Engineer: The target is a CoA-binding domain-containing protein: MIERVVRGMRTVAVVGASASPDRPSHQVARYLLDRGVDVVAVNPNLDELFGRPAYPTLLALPGPVDVVDVFRRPEAVPTIAEQAVALGAGALWLQFGVISEEGARIAAEGGLDVVVDRCLKVEHALLR

The starting binder is a nanobody: QVQLVESGGGLVQAGGSLRLSCAASGFTDPILNMAWYRQAPGKEREWVAAINTGNGSTRYADSVKGRFTISRDNAKNTVYLQMNSLKPEDTAVYYCNVHTLVAPNVFKRYWGQGTQVTVSA

A model of the two together, with the target as the first chain:
Amino acid sequence: MIERVVRGMRTVAVVGASASPDRPSHQVARYLLDRGVDVVAVNPNLDELFGRPAYPTLLALPGPVDVVDVFRRPEAVPTIAEQAVALGAGALWLQFGVISEEGARIAAEGGLDVVVDRCLKVEHALLR
Amino acid sequence: QVQLVESGGGLVQAGGSLRLSCAASGFTDPILNMAWYRQAPGKEREWVAAINTGNGSTRYADSVKGRFTISRDNAKNTVYLQMNSLKPEDTAVYYCNVHTLVAPNVFKRYWGQGTQVTVSA
Repeated sequence: MIERVVRGMRTVAVVGASASPDRPSHQVARYLLDRGVDVVAVNPNLDELFGRPAYPTLLALPGPVDVVDVFRRPEAVPTIAEQAVALGAGALWLQFGVISEEGARIAAEGGLDVVVDRCLKVEHALLR
Repeated sequence: QVQLVESGGGLVQAGGSLRLSCAASGFTDPILNMAWYRQAPGKEREWVAAINTGNGSTRYADSVKGRFTISRDNAKNTVYLQMNSLKPEDTAVYYCNVHTLVAPNVFKRYWGQGTQVTVSA
């Protein structure tokens, strides 16, 4: 599953993206952009990232994404999973420490691939 | 009152085709997504296909890609599933599912009663 998701990802929404370079969400987003992945930032407190518009929620995105990459507290994950299903995302990716059984179940029932407690940057680097 | 009515199921030989319909009525909240699920005897319900009502994008389970097509009537809240090249493993009760936004960040899912699809070898 992980290999399929990583090799097939062309567009990634980073939920909890940050303008602060020392934040993991910023570093992963930068890494993916540098590798030719189309990265979309999702954070209600962010107007833009890397010269591109940021969006307040997944529901505000103009189209589906291959991977929804989550850097949020576990309590936020069920809502994000519902949004990812409604948007038509391919996968829900929960970063290190982001563990939500309910959110994972929502996404899986909605037909998404689900990865929990892994870093998208790390897994991408391992498959090079 | 919210209603989802599936139709178009039946018995068909392997290699045949069926077209399912789901008529959605009584919704007052925005519909975000319409989808088909199926449940074979002794198995858990599984997602088959979905269409986003805003942008029209579609997704399919790997087991049905290239054989099934989901579509929507733009003027009505009706979703269709065109099923071609049917296989015995497609035998299941097919359920319509509607995903709504009832308030900011509050979602609700609705399920139809299902329509039986039986594919004979």

How does it sit?

Analyst: All structures and binding effects here are computed, not measured. Numbering runs sequentially along each chain, without an antibody scheme.

In the binder's CDR1, Leu32 and Asn33 rest on target Ala86, with Leu32 also reaching target Leu59. In CDR2, Asn52 and Arg59 hydrogen-bond to the target backbone at Ala86 and Ala89. CDR3 covers target Leu59 and the helix from Thr79 to Ala86, where binder Arg109 forms a salt bridge with target Glu82. Framework residues Tyr37 and Trp47 meet target Glu109 through Gly111.

Engineer: What does L101Y in CDR3 do?

Analyst: It is predicted to bind much more weakly. Leu101 lies against target Leu59, and the mutant has no reliable placement. Tyrosine may be too bulky or polar for that hydrophobic contact.

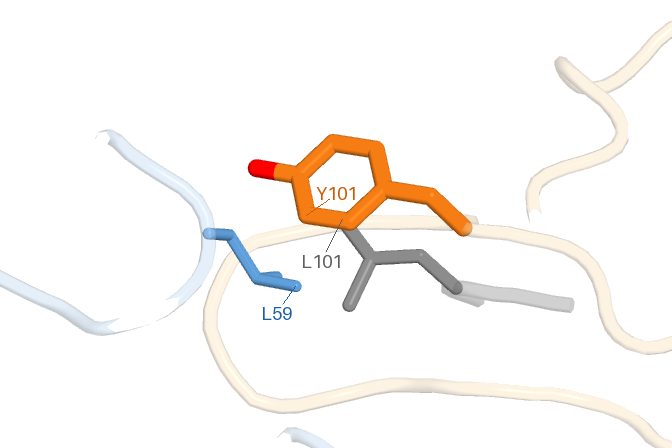
L101Y beside target Leu59, with the old side chain gray, the new one orange and the target blue. In every panel, a dashed line is a polar contact in that particular model; the text goes by what most predictions agree on, which may be fewer bonds.

Engineer: And N52S+R109G?

Analyst: The predicted effect is strongly negative. The edits replace a backbone hydrogen-bond partner and the arginine paired with target Glu82. No dependable pose emerges, and their effects can't be separated.

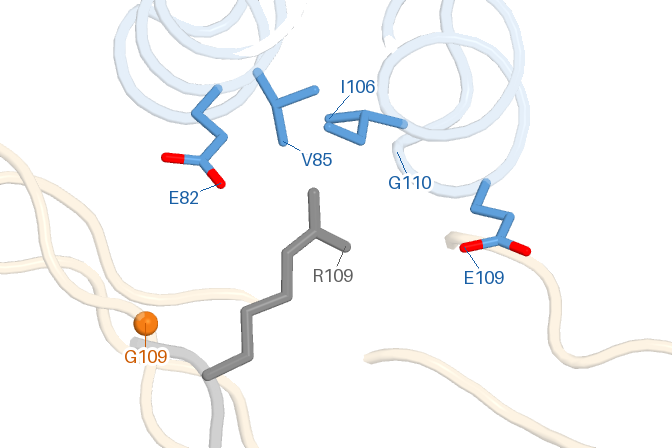
R109G near target Glu82, Val85 and Ile106.

Engineer: What about L101R+R109A?

Analyst: The modelled interaction gets far weaker. The pose is uncertain, but putting a charge beside target Leu59 and removing the salt bridge could both contribute.

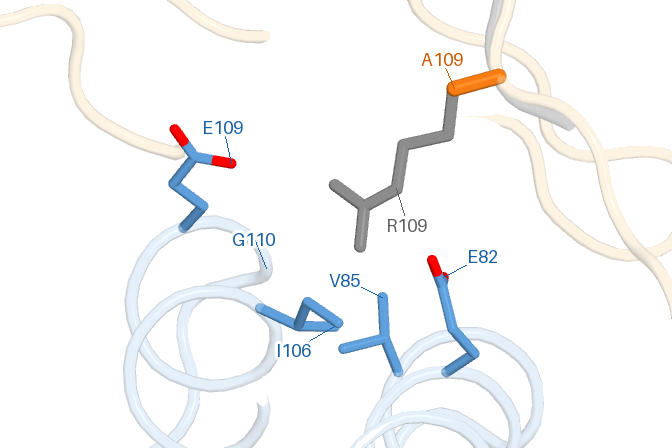
R109A overlaid on the parent's pose, near target Glu82 and Val85.

Engineer: How does N55F in CDR2 fare?

Analyst: This mutant is predicted to bind much more tightly and becomes the parent. Asn55 only grazes target Gly63 and Pro64, whereas Phe55 settles against target Pro62, Gly63, Pro64 and Leu87. Proline rings and leucine offer a nonpolar surface, which probably suits a broad aromatic face better than a small amide.

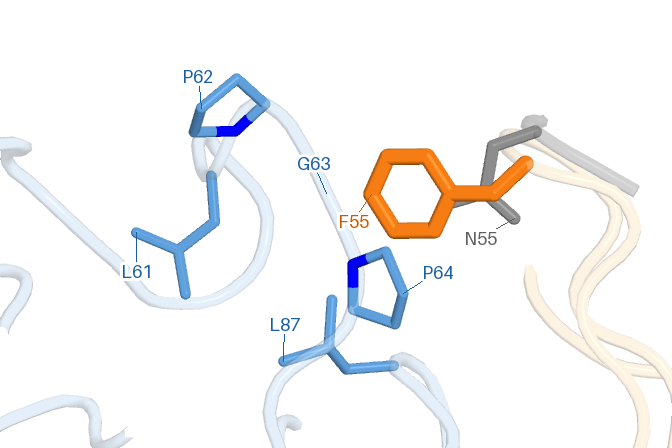
N55F with target Pro62, Gly63, Pro64 and Leu87.

Engineer: What happens with N33K+R109L?

Analyst: Predicted binding is much weaker. Asn33 touches target Ala86 in the parent, but where lysine would sit is unresolved. Leucine cannot reproduce Arg109's polar link to target Glu82, which may be part of the cost.

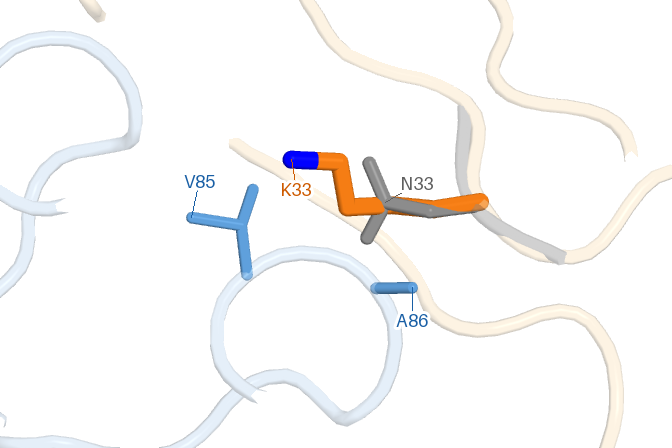
N33K overlaid on the parent's pose, beside target Val85 and Ala86.

Engineer: And N52L+F55E, both in CDR2?

Analyst: The predicted effect is large and negative, with no trustworthy pose. Leucine's side chain can't make Asn52's hydrogen bonds to the target backbone at Ala86 and Leu87, and glutamate would bring charge to the nonpolar patch under Phe55.

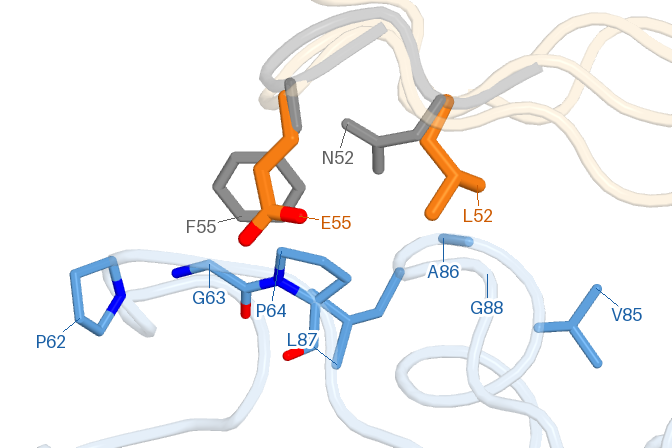
F55E and N52L overlaid on the parent's pose, with target Pro62, Pro64, Ala86 and Leu87.

Engineer: What of N52L+R59T+H99L?

Analyst: The modelled interaction weakens sharply. In the parent, Asn52 bonds to the target backbone, Arg59 does so at target Ala89 and Gly111, and CDR3's His99 bonds to target Glu82. The mutant can't be placed with confidence, perhaps because so many polar links are disturbed together.

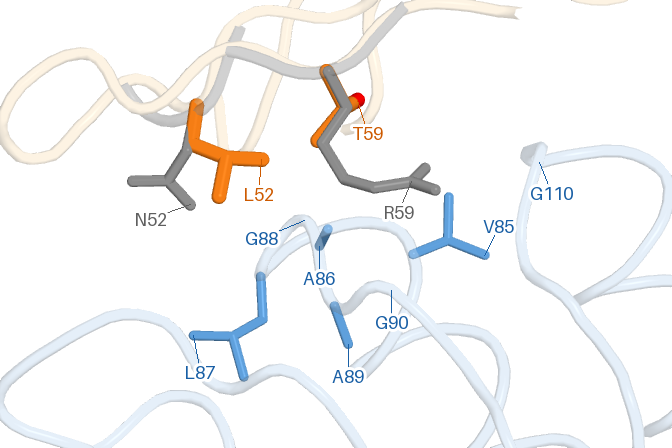
R59T and N52L overlaid on the parent's pose, along target Val85 through Gly90.

Engineer: How about F55N+H99L+R109H?

Analyst: It is expected to bind far more weakly, and its pose is unsettled. It gives up the aromatic packing while changing both partners of target Glu82. Losing Phe55 probably hurts, but the CDR3 edits can't be judged individually.

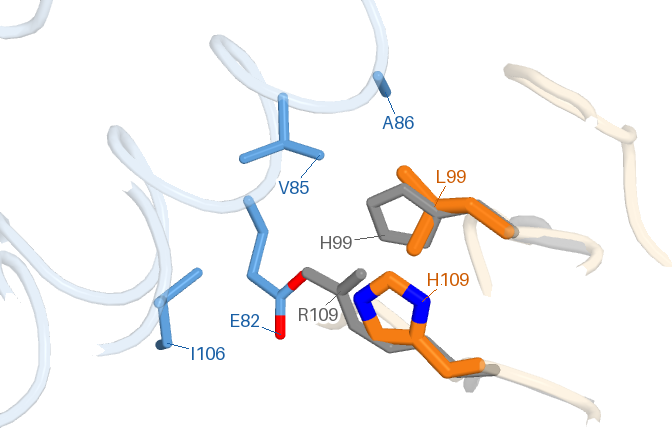
H99L and R109H overlaid on the parent's pose, near target Glu82, Val85 and Ala86.

Engineer: And N52V+S57L+F107D?

Analyst: The predicted effect is again strongly negative, without a clear pose. CDR3's Phe107 lies across target Leu59, Glu82 and Gln83, so aspartate might both lose packing and repel the glutamate. Valine lacks Asn52's amide, while Ser57 in CDR2 has little contact to lose.

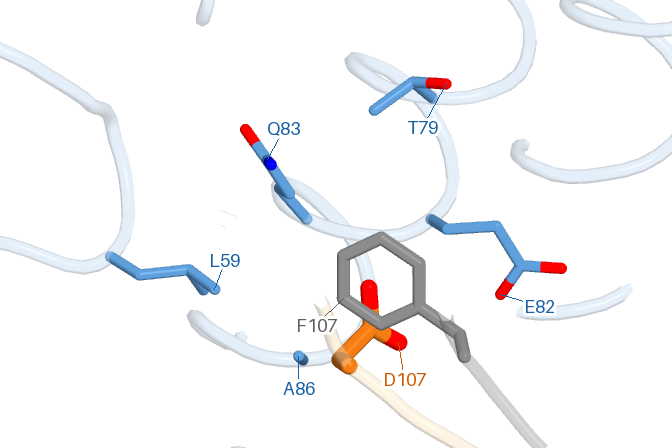
F107D with target Leu59, Glu82 and Gln83.

Engineer: What does L32K+N52Y+N105L give?

Analyst: A much weaker modelled interaction. Lysine puts charge where Leu32 meets target Ala86, tyrosine may crowd Asn52's site, and leucine can't keep the hydrogen bond from CDR3's Asn105 to target Gln83. Without a credible pose, these remain possible causes.

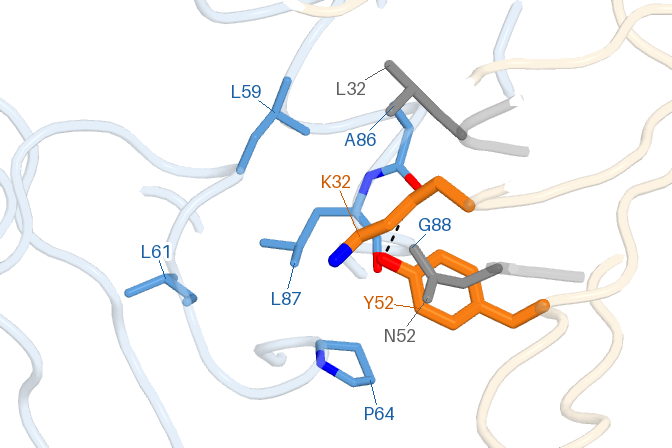
N52Y and L32K near target Leu59, Ala86 and Leu87.

Engineer: What about N33R+R109H?

Analyst: The predicted effect is positive, and both edits carry forward. Arg33 keeps the contact with target Ala86, adds target Val85, and reaches the backbone of target Gly110 with a hydrogen bond. His109 holds target Glu82 by a hydrogen bond in place of the salt bridge. Elsewhere, Asn52 loses its bond to target Leu87, and Arg59 leaves target Gly90. Arginine's reach plausibly outweighs these losses, though the gain belongs to the pair.

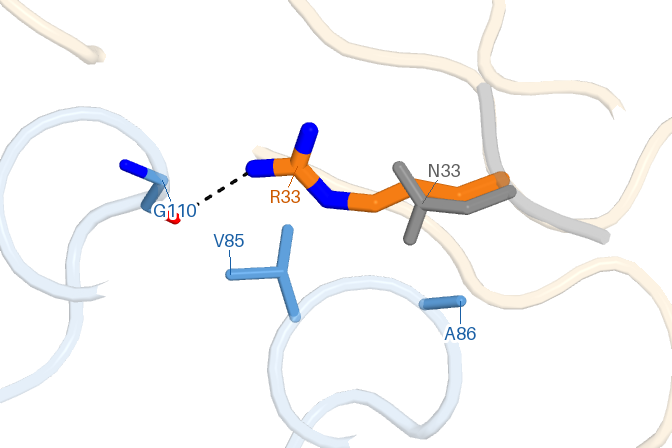
N33R with target Val85, Ala86 and Gly110.

Engineer: And R33Q alone?

Analyst: That mutant is predicted to bind much more weakly and has no reliable placement. Glutamine is shorter and neutral, so it probably can't both lie along the target helix and reach target Gly110 as Arg33 does.

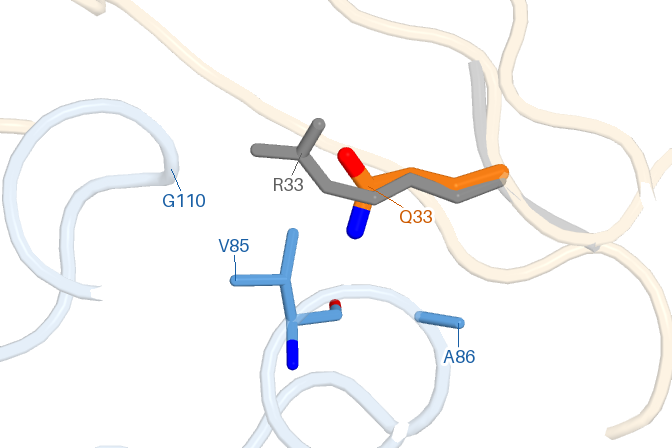
R33Q overlaid on the parent's pose, with target Val85, Ala86 and Gly110.

Engineer: How does G54K+H99L+V102P do?

Analyst: The modelled interaction gets stronger, making this the parent. In CDR2, Gly54 has no lasting contact, but Lys54 hydrogen-bonds to the target backbone at Leu59 and Leu61, where carbonyls would suit its amine. Leu99 keeps only target Ala86, giving up target Glu82 and Val85. CDR3's position 102 makes no steady contact either way. Lysine's bonds are a plausible source of the gain, but no edit is isolated.

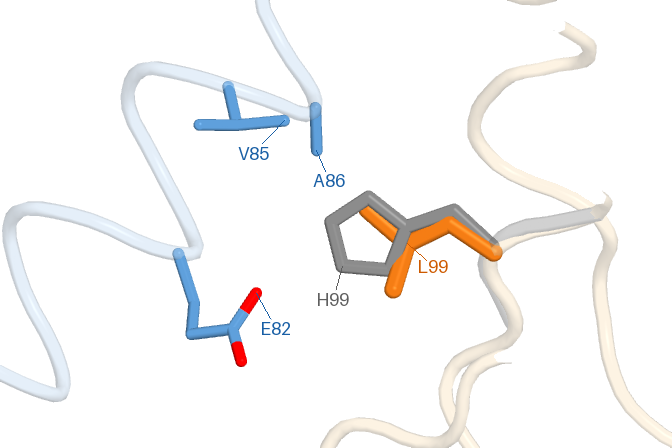
H99L beside target Glu82, Val85 and Ala86.

Engineer: What happens with D29F+R33L+N105D?

Analyst: It is predicted to bind more weakly. Leu33 retains the helix packing but not the bond to target Gly110. Asp105 stays against target Thr79 but loses its bond to target Gln83, and Leu101 parts from target Leu59. Position 29 in CDR1 remains unengaged, so the lost contacts seem the likelier cause.

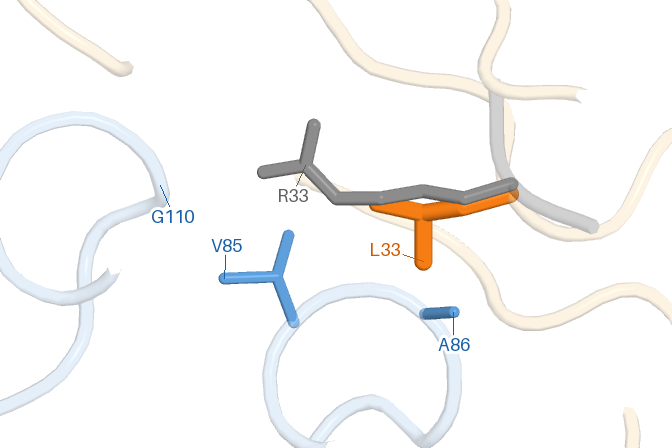
R33L with target Val85, Ala86 and Gly110.

Engineer: And N52M+F55A+R59I?

Analyst: Predicted binding weakens greatly, and the pose is uncertain. CDR2 loses two side chains that bond to the target backbone, plus the ring covering the target prolines, which is presumably much of its grip.

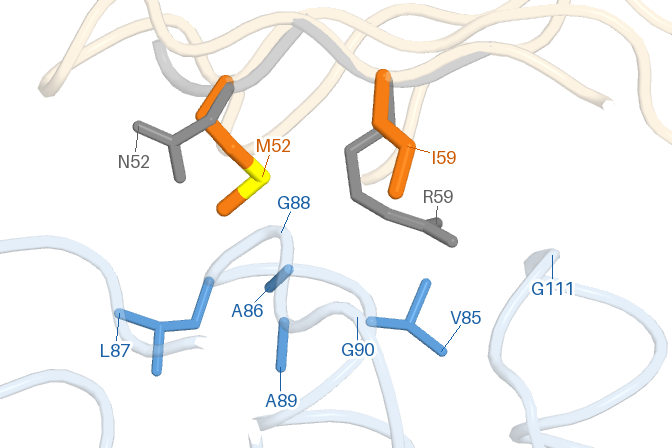
R59I and N52M overlaid on the parent's pose, near target Ala86, Gly88, Ala89 and Gly111.

Engineer: What about R33K+F55Y+R59K?

Analyst: The predicted effect is strongly negative, conservative as the edits look. Tyr55 keeps the packing and adds a backbone hydrogen bond at target Leu61. But Lys33 loses target Ala86 and Gly110, and Lys59 loses target Ala89 while keeping target Gly88 and Gly111. Lysine's single amine may be a poor substitute for arginine's broad group of hydrogen-bond donors.

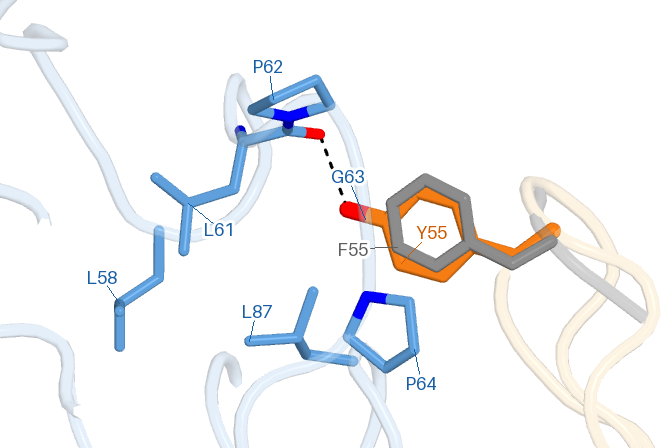
F55Y with target Leu61, Pro62, Pro64 and Leu87.

Engineer: How does L32F+K54E fare?

Analyst: The modelled interaction gets much weaker. Phe32 only brushes target Ala86, and Glu54 loses lysine's backbone bonds, as expected of a carboxylate that can't donate them. Arg33 also comes off target Ala86, and Arg59 off target Gly88, suggesting a wider disturbance.

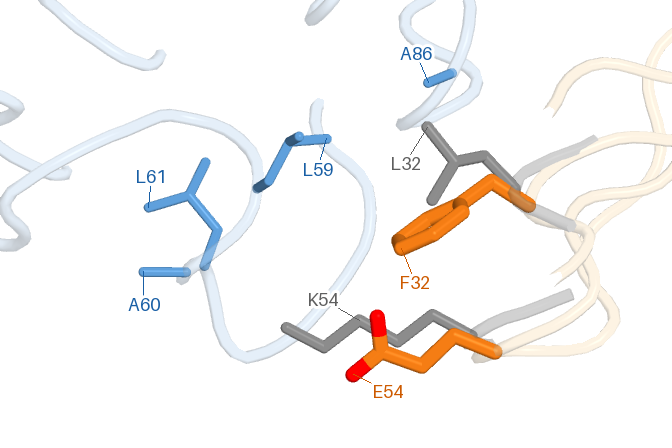
K54E and L32F near target Leu59, Leu61 and Ala86.

Engineer: And K54G+F55N+L99H?

Analyst: This mutant is predicted to bind more weakly. His99 regains target Glu82 and Val85, but Gly54 drops the backbone bonds and Asn55 merely skims the target's proline loop. The restored contacts apparently don't repay those lost in CDR2.

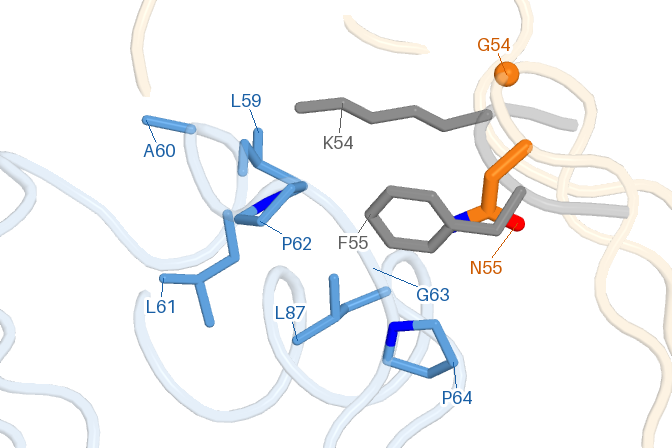
F55N and K54G with target Leu59 through Pro64 and Leu87.

Engineer: Which design comes out best?

Analyst: The one carrying N33R+G54K+N55F+H99L+V102P+R109H, predicted to bind far more tightly than the start, with a confidently modelled interface: QVQLVESGGGLVQAGGSLRLSCAASGFTDPILRMAWYRQAPGKEREWVAAINTKFGSTRYADSVKGRFTISRDNAKNTVYLQMNSLKPEDTAVYYCNVLTLPAPNVFKHYWGQGTQVTVSA

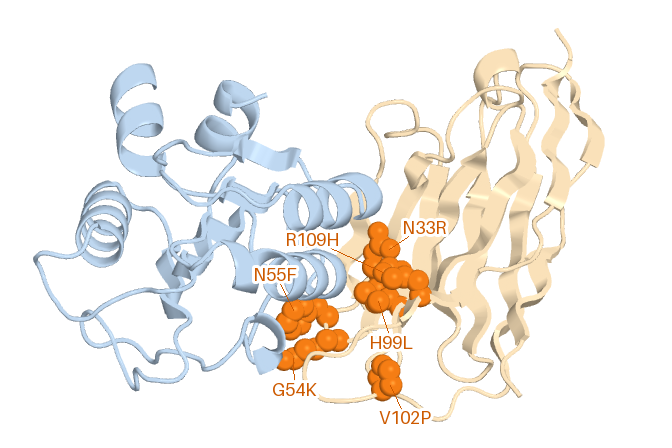
The final complex, with the target pale blue, the binder pale orange and side chains that differ from the start as orange spheres.

Engineer: So what does this target want from a binder?

Analyst: The predictions favor nonpolar packing combined with hydrogen bonds to exposed target backbone. Single edits give the clearest support to three binder residues: aromatic Phe55 on target Pro62 through Pro64 and Leu87, long Arg33 reaching target Gly110, and aliphatic Leu101 on target Leu59.

Combined edits suggest, less firmly, keeping the binder's donors Asn52, Lys54 and Arg59 for the target backbone, Leu32 and Phe107 for packing, and polar Asn105 and His109 for target Gln83 and Glu82. Binder position 99 can accommodate histidine or leucine.

The predictions argue against shortening Arg33, putting tyrosine at binder position 101 or giving up the ring at 55. Mutants with acids at binder positions 54, 55, 105 or 107, or with Asn52 or Arg59 replaced, also fare worse, though always alongside other edits.